The binder, an antibody Fv, covered a patch of helices, strands and loops on a bacterial thioesterase domain-containing protein. Its VL domain lay against a largely nonpolar surface where a strand runs beside helices, while VH covered the end of a helix and the adjoining loops. All structures and binding outcomes described here were computed, and none has been checked by experiment.

Target sequence: MSIIELLGLKTTLISAEKTIVSVSVSDKLMQPYGIVHGGVNALLAETAASLGAKATLPPEYIPVGVDIQTHHLKAVSAGHLIATAEPINIGHSIQVWSVTIHEQTANIVTSFSTVTIKCQKNNK

Starting design: VH: EVQLVQSGAEVKKPGESLKISCKGSGYKFTDYYIGWVRQMPGKGLEWMGIIYPRFDYIRYSPSFQGQVTISADKSITTAYLQWSSLKASDTAMYYCARNYLRRFSFDAGLWGQGTLVTVSS VL: DIVMTQTPLSSPVTLGQPASISCRSSQSVVYFTDFNLLSWLQQRPGQPPRLLIYEASNRASGVPDRFSGSGAGTDFTLKISRVEAEDVGVYYCMQSLELPVTFGGGTKVEIK

Backbone model:
Amino acid sequence: MSIIELLGLKTTLISAEKTIVSVSVSDKLMQPYGIVHGGVNALLAETAASLGAKATLPPEYIPVGVDIQTHHLKAVSAGHLIATAEPINIGHSIQVWSVTIHEQTANIVTSFSTVTIKCQKNNK
Amino acid sequence: EVQLVQSGAEVKKPGESLKISCKGSGYKFTDYYIGWVRQMPGKGLEWMGIIYPRFDYIRYSPSFQGQVTISADKSITTAYLQWSSLKASDTAMYYCARNYLRRFSFDAGLWGQGTLVTVSS
Amino acid sequence: DIVMTQTPLSSPVTLGQPASISCRSSQSVVYFTDFNLLSWLQQRPGQPPRLLIYEASNRASGVPDRFSGSGAGTDFTLKISRVEAEDVGVYYCMQSLELPVTFGGGTKVEIK
């Protein structure tokens, strides 16, 4: 079972222009203080950016994360986290994506990330 | 304004060569897949192959591998389907199509008007 | 190759009545946990095909809301809530999860 399945990540849109990944806040996402672990923001951002990058690539190419910078802006204890990835630059071998995470009910931004993706041929 | 415009109908004899075209306009040509689809008279749709110009990525259906050549000229935003030696069984309508959203999969969202190819003695 | 099977082959319908078309794939067309790469095309007489539904249930731009798609995994349905004269034609399902892209055999909708 992948971490995607384990945590219940879902998608509503996958494209080179915009990719949306979401997750329902549950006990599985919590850190000891009863708020969502900050690492979940990075996980969502990496996932959304990778799916967006994959959308620009032919089947034999894979997106590989090179770098991620994540800003944890607001604590979240309930609701739904919505990660929206949009491209900043789609190069042939290097791509940069921005990912904004908001909590759906309050419609407030809770995290922002930039993700650098290397696009490489899958030799396996 | 986004369009795929195909070359006109062709009447050919068996053994002749042919190259038909599909010109894309109103979008960034290299960002989208172009696929070729055959429809034999009175029959359904058959996927022949696909090109992704950004990567010069070309893949054929097994049924068409070695039977046709797919190519593109990025400078004039045009994809091509080519036969080196036509057969009577190549008589069909040929469509080009572009994916709807820019992404890895081909969902055939925009279609050319078709090119009728007739091959007869 | 993923085989796409459509039923019925022909669907004569009284004007204003609903039509329902089934598509079954030989294996799952799901990408990433729940993203169904299944499309529906319409081909009116003498015209090229036109995209109606992408990702199993999303209407393409300009498609009337009387067209709806549903299903997941291997079983999909296209519904026309009230058939109009302009809906006459052949409808195809199509999977785009794996190459080669494959189509269903088509369903002819006609007014009786």
């Amino acid at each position: 079972m992948s971490i995607i399945e384990l945590l219940g990540l879902k998608t509503t849109l996958i494209s080179a222009e915009k990719t949306i990944v979401s997750v329902s806040v549950s006990d599985k996402l919590m850190q000891p203080y009863g708020i969502v672990h900050g690492g979940v923001n990075a996980l969502l951002a990496e996932t959304a950016a990778s799916l967006g990058a994959k959308a620009t690539l032919p089947p034999e190419y894979i997106p590989v994360g090179v770098d991620i910078q994540t800003h944890h802006l607001k604590a979240v204890s309930a609701g739904h986290l919505i990660a929206t990835a949009e491209p900043i630059n789609i190069g042939h071998s290097i791509q940069v994506w921005s990912v904004t995470i908001h909590e759906q009910t309050a419609n407030i931004v809770t995290s922002f990330s930039t993700v650098t993706i290397k696009c490489q041929k899958n030799n396996k | 304004e986004v369009q795929l415009v195909q070359s006109g109908a062709e009447v050919k004899k068996p053994g002749e060569s042919l190259k038909i075209s599909c010109k894309g306009s109103g979008y960034k040509f290299t960002d989208y897949y172009i696929g070729w689809v055959r429809q034999m008279p009175g029959k359904g749709l058959e996927w022949m192959g696909i090109i992704y110009p950004r990567f010069d990525y070309i893949r054929y259906s097994p049924s068409f591998q070695g039977q046709v050549t797919i190519s593109a000229d990025k400078s004039i935003t045009t994809a091509y389907l080519q036969w080196s030696s036509l057969k009577a069984s190549d008589t069909a309508m040929y469509y080009c199509a572009r994916n709807y959203l820019r992404r890895f999969s081909f969902d055939a969202g925009l279609w050319g008007q078709g090119t009728l190819v007739t091959v007869s003695s | 190759d993923i085989v796409m099977t459509q039923t019925p082959l022909s669907s004569p319908v009284t004007l204003g009545q609903p039509a329902s078309i089934s598509c079954r794939s030989s294996q799952s067309v799901v990408y990433f946990t729940d993203f169904n790469l299944l499309s529906w095309l319409q081909q009116r007489p003498g015209q090229p095909p036109r995209l109606l539904i992408y990702e199993a249930s999303n209407r393409a731009s300009g498609v009337p809301d009387r067209f709806s798609g549903s299903g997941a995994g291997t079983d999909f349905t296209l519904k026309i809530s009230r058939v109009e004269a302009e809906d006459v034609g052949v409808y195809y399902c199509m999977q785009s999860l794996e190459l080669p892209v494959t189509f269903g055999g088509g369903t002819k909708v006609e007014i009786k």

Binder residues are marked VH or VL, and unmarked residues belong to the target. Numbering is sequential along each chain and follows no antibody scheme. Each mutant was compared with the incumbent, the best design up to that point.

## VH Arg102Trp

The swap VH Arg102Trp, in CDR-H3, ranked far lower than the starting design. The arginine had formed a backbone-to-backbone hydrogen bond with Ala16 and rested against Ala16 and Thr56. With tryptophan, the complex could not be modeled reliably. A rigid indole may not fit where a slender, flexible side chain had lain, although loss of the positive charge could also matter.

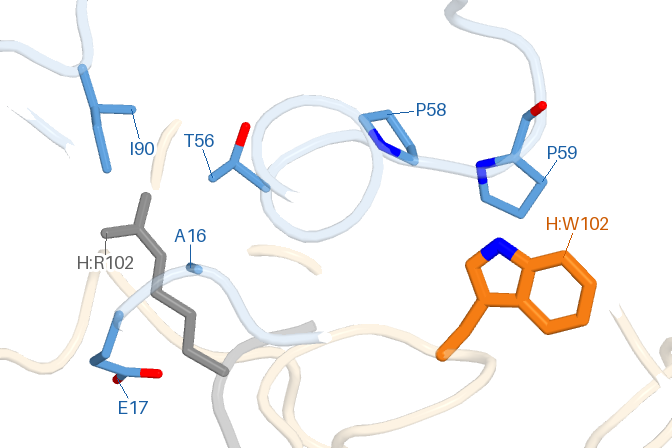
VH Arg102Trp is overlaid on the earlier pose near Ala16, Glu17 and Thr56, with the old side chain gray, the new one orange and target residues blue. Dashes in these pictures mark polar contacts in a single prediction; the discussion ignores those that don't recur across predictions.

## VL Phe32Arg

VL Phe32Arg, in CDR-L1, gave a far poorer predicted binder. The phenyl ring had sat among Ile4, Thr11, Thr47 and Leu51, bridging strand and helices, and the mutant had no dependable placement on the target. This mostly nonpolar site probably could not compensate for stripping water from a charged guanidinium group.

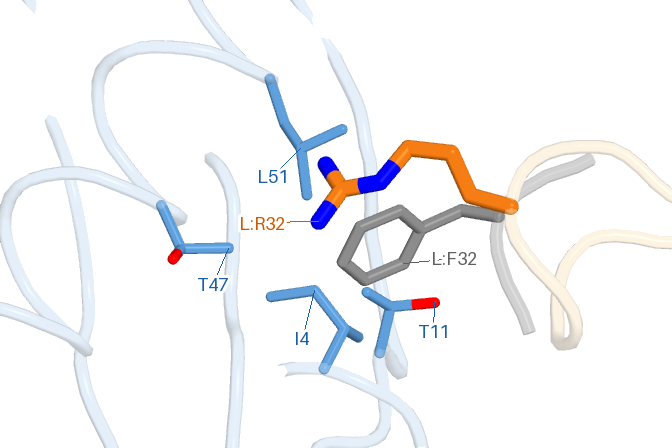
VL Phe32Arg is overlaid on the earlier pose among Ile4, Thr11, Thr47 and Leu51.

## VL Phe35Tyr

The CDR-L1 mutant VL Phe35Tyr ranked about level with the incumbent and was not kept. Phenylalanine had leaned on the strand residues Leu13 and Ile14. Tyrosine still lay against Ile14 and hydrogen-bonded to the backbone of both. Elsewhere, VH Arg102 lost its contact with Thr56, and VH Phe104 its backbone hydrogen bond with Ala55, so gains and losses may have canceled.

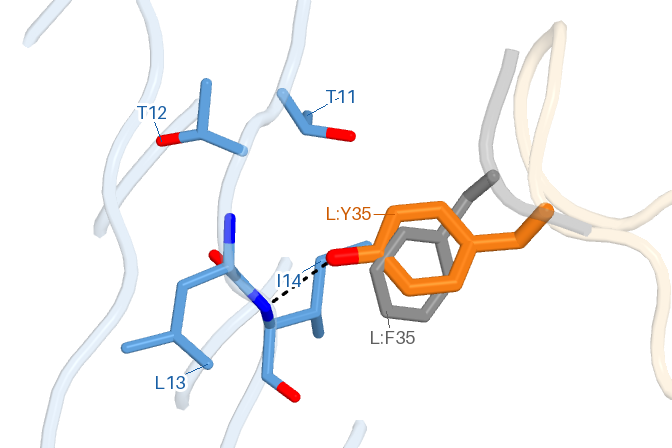
VL Phe35Tyr is shown beside Thr11, Thr12, Leu13 and Ile14.

## VL Tyr31Pro

With VL Tyr31Pro, the design underperformed severely in silico. This CDR-L1 tyrosine had spanned Ile14 on the strand and Leu51 on a helix, whereas the proline mutant yielded no trustworthy binding geometry. Proline removes the aromatic surface and restricts the backbone, and either change could have been responsible.

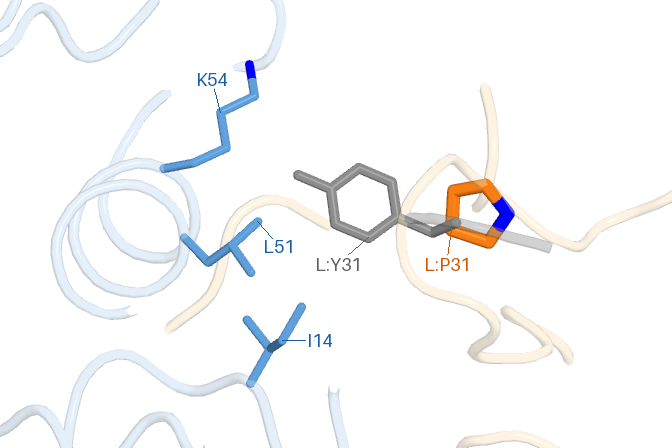
VL Tyr31Pro is shown with Ile14, Leu51 and Lys54.

## VL Asp34Ser

VL Asp34Ser, also in CDR-L1, ranked lower than the incumbent. Aspartate had made a hydrogen bond to Thr11, which serine only grazed. Serine can form hydrogen bonds too, but it was probably too short to make this one.

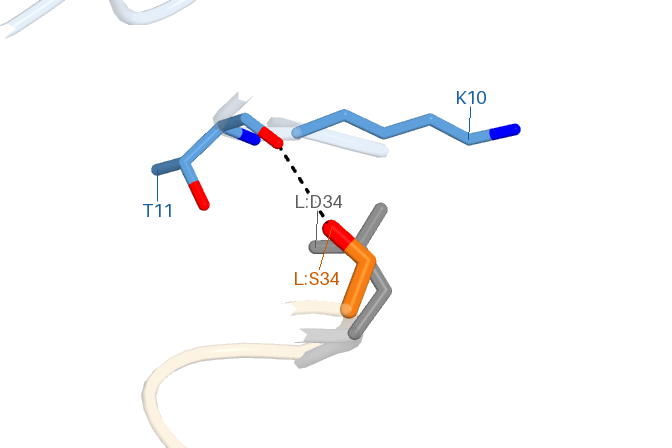
VL Asp34Ser is shown next to Lys10 and Thr11.

## VL Tyr31Asp

The VL Tyr31Asp mutant was a far poorer predicted binder, leaving the starting design as the incumbent. No credible complex emerged once a small carboxylate replaced the ring that had covered Ile14 and Leu51. Because proline and aspartate fared alike, loss of that nonpolar packing is the simplest shared explanation.

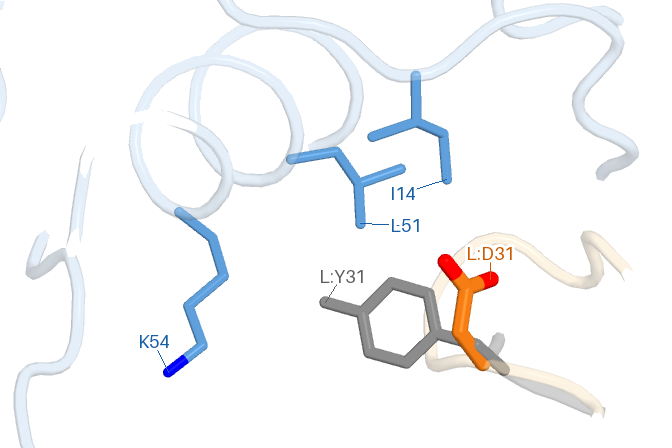
VL Tyr31Asp is overlaid on the earlier pose near Ile14, Leu51 and Lys54.

## VL Asp34Asn

VL Asp34Asn outperformed the starting design in silico and became the incumbent. Where aspartate had hydrogen-bonded to Thr11, asparagine bonded to that residue's backbone and also lay against Lys10. The neighboring VL Phe35 gained a contact with Thr11. The amide keeps the reach that serine lacked and, unlike a carboxylate, can donate hydrogen bonds as well as accept them, which may suit an exposed stretch of backbone.

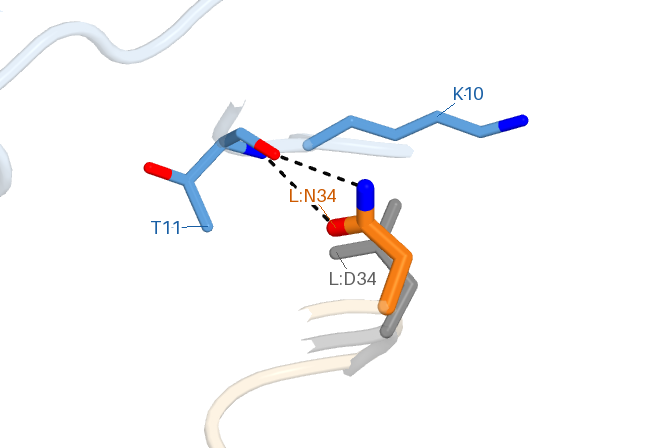
VL Asp34Asn is shown next to Lys10 and Thr11.

## VH Arg59Thr

Adding VH Arg59Thr, in CDR-H2, to the new incumbent lowered its rank. Arginine had formed a salt bridge with Glu60, whereas the short, neutral threonine merely brushed Pro59 and Glu60. VH Tyr52 also lost its hydrogen bond to the Thr56 backbone and its packing against Thr56 and Leu57. A new salt bridge from VH Arg102 to Glu17 and a contact between VL Leu99 and Pro59 apparently did not make up the difference.

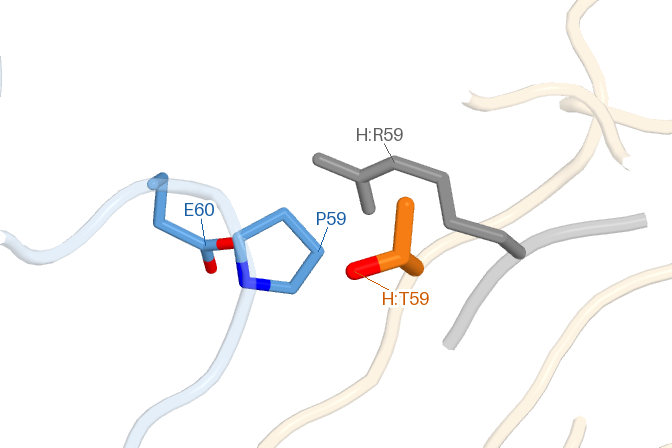
VH Arg59Thr is shown facing Pro59 and Glu60.

## VH Arg103Glu

The charge reversal VH Arg103Glu, in CDR-H3, ranked far below the incumbent. In that design, the arginine hydrogen-bonded to the Ile14 backbone and rested on Ala55. The mutant could not be placed with any certainty. A glutamate side chain cannot donate a hydrogen bond to a backbone carbonyl, and nearby Glu17 may have repelled it.

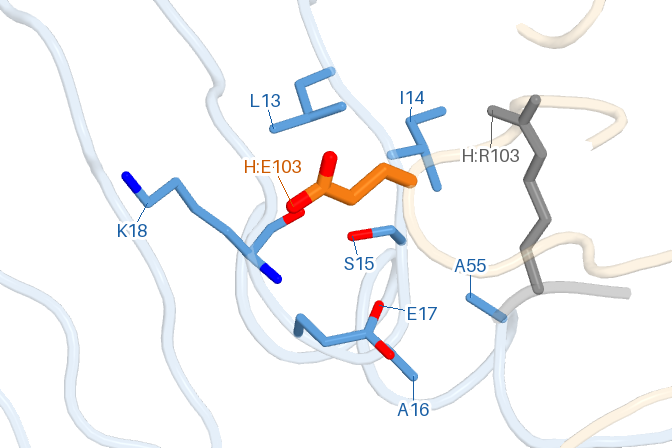
VH Arg103Glu is overlaid on the earlier pose near Ile14, Glu17 and Ala55.

## VH Arg102Ile

VH Arg102Ile underperformed by a wide margin in silico. The incumbent's arginine packed against Ala16 and paired with its backbone, while isoleucine left the binding mode unresolved. Although backbone pairing does not in principle require a particular side chain, two differently shaped hydrophobic residues had now fared poorly here. This suggested a need for arginine's flexibility or charge, beyond a simple limit on size.

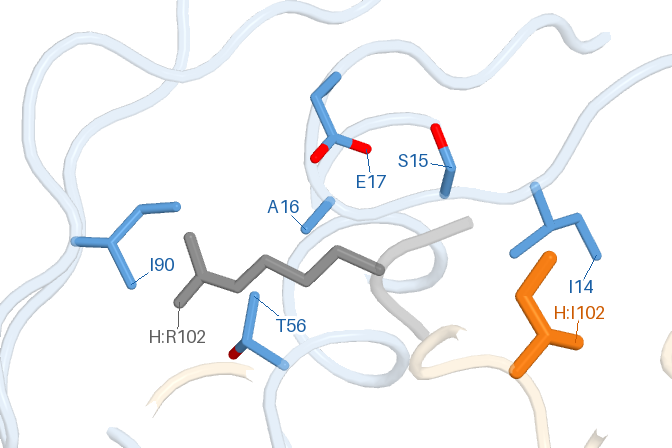
VH Arg102Ile is overlaid on the earlier pose near Ala16, Glu17 and Thr56.

## VH Phe55Lys

The CDR-H2 swap VH Phe55Lys produced a poorer predicted binder. Phenylalanine had nestled against Leu57, Pro58 and Tyr61, and lysine retained only Pro58. VH Tyr52 also lost its packing with Thr56 and Leu57, and VH Arg54 its hydrogen bond to the Ile90 backbone. The broad ring probably both covered this nonpolar patch and helped seat the rest of the loop.

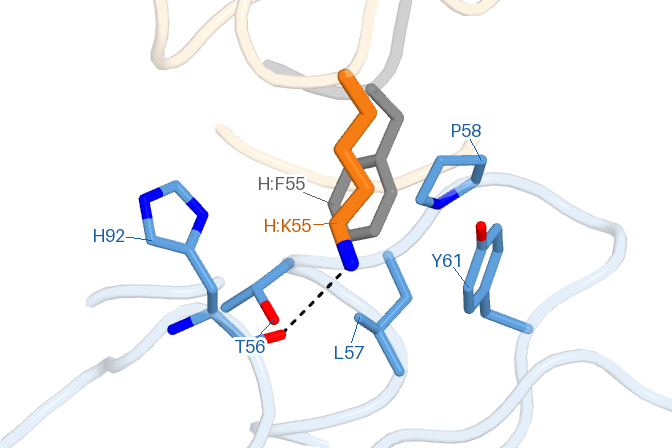
VH Phe55Lys is shown with Leu57, Pro58, Tyr61 and His92.

## VH Tyr33Phe

VH Tyr33Phe, in CDR-H1, left the ranking essentially unchanged and was not carried forward. Tyrosine had only skimmed Leu57, Pro58 and Pro59, whereas phenylalanine settled against Pro59. VH Phe104 gained packing with Ala55, while VL Phe35 lost it with Leu13. The hydroxyl group thus appeared to contribute little.

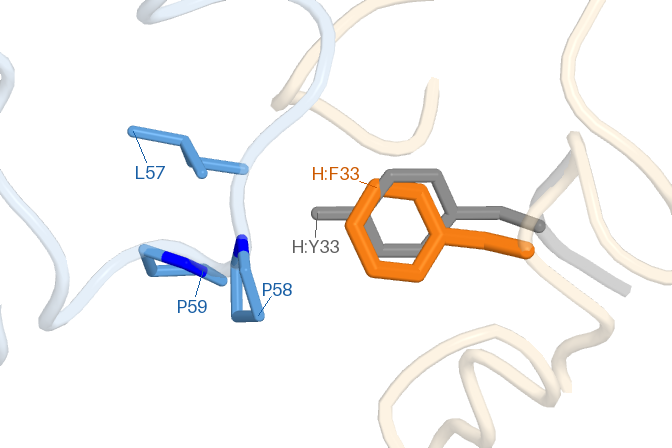
VH Tyr33Phe is shown beside Leu57, Pro58 and Pro59.

## VL Phe32Val

The VL Phe32Val mutant ranked lower than the incumbent. Of the ring's partners, Ile4, Thr11, Thr47 and Leu51, valine kept only Leu51. VH Arg59 also came close to Lys121, a potentially repulsive pairing of positive charges. The setback was milder than that seen with arginine at this position, consistent with a site that prefers a nonpolar side chain large enough to span it.

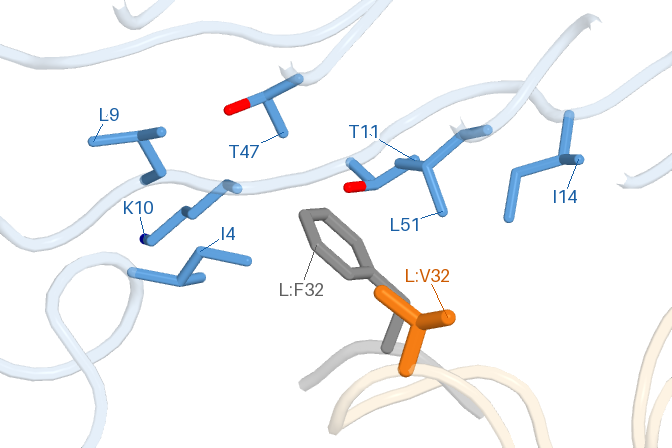
VL Phe32Val is shown among Ile4, Thr11, Thr47 and Leu51.

## VL Phe35Leu

VL Phe35Leu was a far better predicted binder and replaced the incumbent. Phenylalanine had touched Thr11, Leu13 and Ile14, and leucine kept Thr11 and Ile14 while giving up Leu13. These contacts do not explain so large a gain. One possibility is that a smaller, branched side chain let CDR-L1 fit the strand more comfortably than either aromatic ring did.

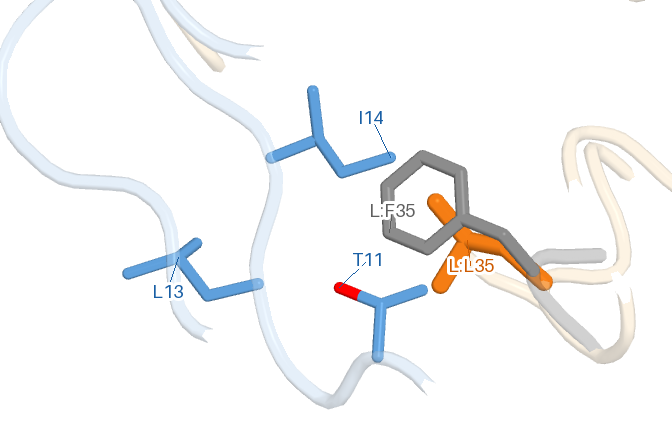
VL Phe35Leu is shown against Thr11, Leu13 and Ile14.

## The final design

The best design combined VL Asp34Asn/Phe35Leu with an unchanged VH. It ranked far higher than the starting design, and its interface was predicted with confidence.

Final design: VH: EVQLVQSGAEVKKPGESLKISCKGSGYKFTDYYIGWVRQMPGKGLEWMGIIYPRFDYIRYSPSFQGQVTISADKSITTAYLQWSSLKASDTAMYYCARNYLRRFSFDAGLWGQGTLVTVSS VL: DIVMTQTPLSSPVTLGQPASISCRSSQSVVYFTNLNLLSWLQQRPGQPPRLLIYEASNRASGVPDRFSGSGAGTDFTLKISRVEAEDVGVYYCMQSLELPVTFGGGTKVEIK

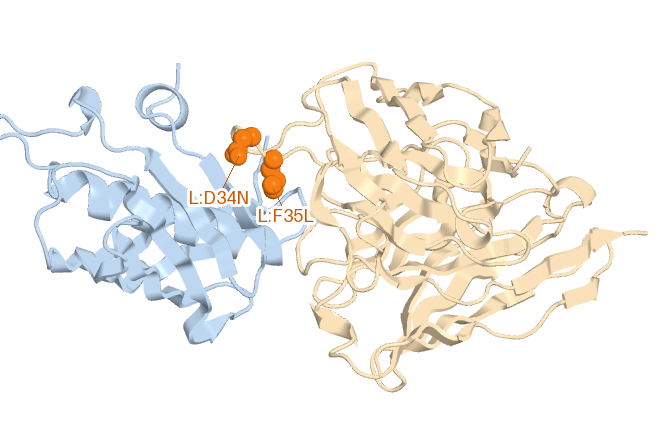
The final complex is shown with the target pale blue, the binder pale orange and the side chains of VL Asp34Asn/Phe35Leu as orange spheres.

## What the predictions favor

On the VL side, the predictions favored aromatic rings over the target's nonpolar patch, with VL Phe32 among Ile4, Thr11, Thr47 and Leu51, and VL Tyr31 on Ile14. Along the strand, they preferred a neutral amide, VL Asn34, at the Thr11 backbone and a medium-sized aliphatic residue, VL Leu35, beside it.

On the VH side, they favored long, positively charged side chains at VH Arg102 and VH Arg103, near Ala16 and Ile14, and at VH Arg59, opposite Glu60. The ring of VH Phe55 suited Leu57, Pro58 and Tyr61. VH Tyr52, VH Arg54, VH Tyr57, VH Phe104 and VL Thr33 also engaged the target, many through its backbone, but were never varied.

Adding or removing a ring hydroxyl at VL position 35 or VH position 33 made little difference. The predictions argued against replacing the rings at VL positions 31 and 32 or VH position 55 with smaller or charged residues, shortening VL position 34 to serine, and trading the tested VH arginines for hydrophobic, short or acidic side chains.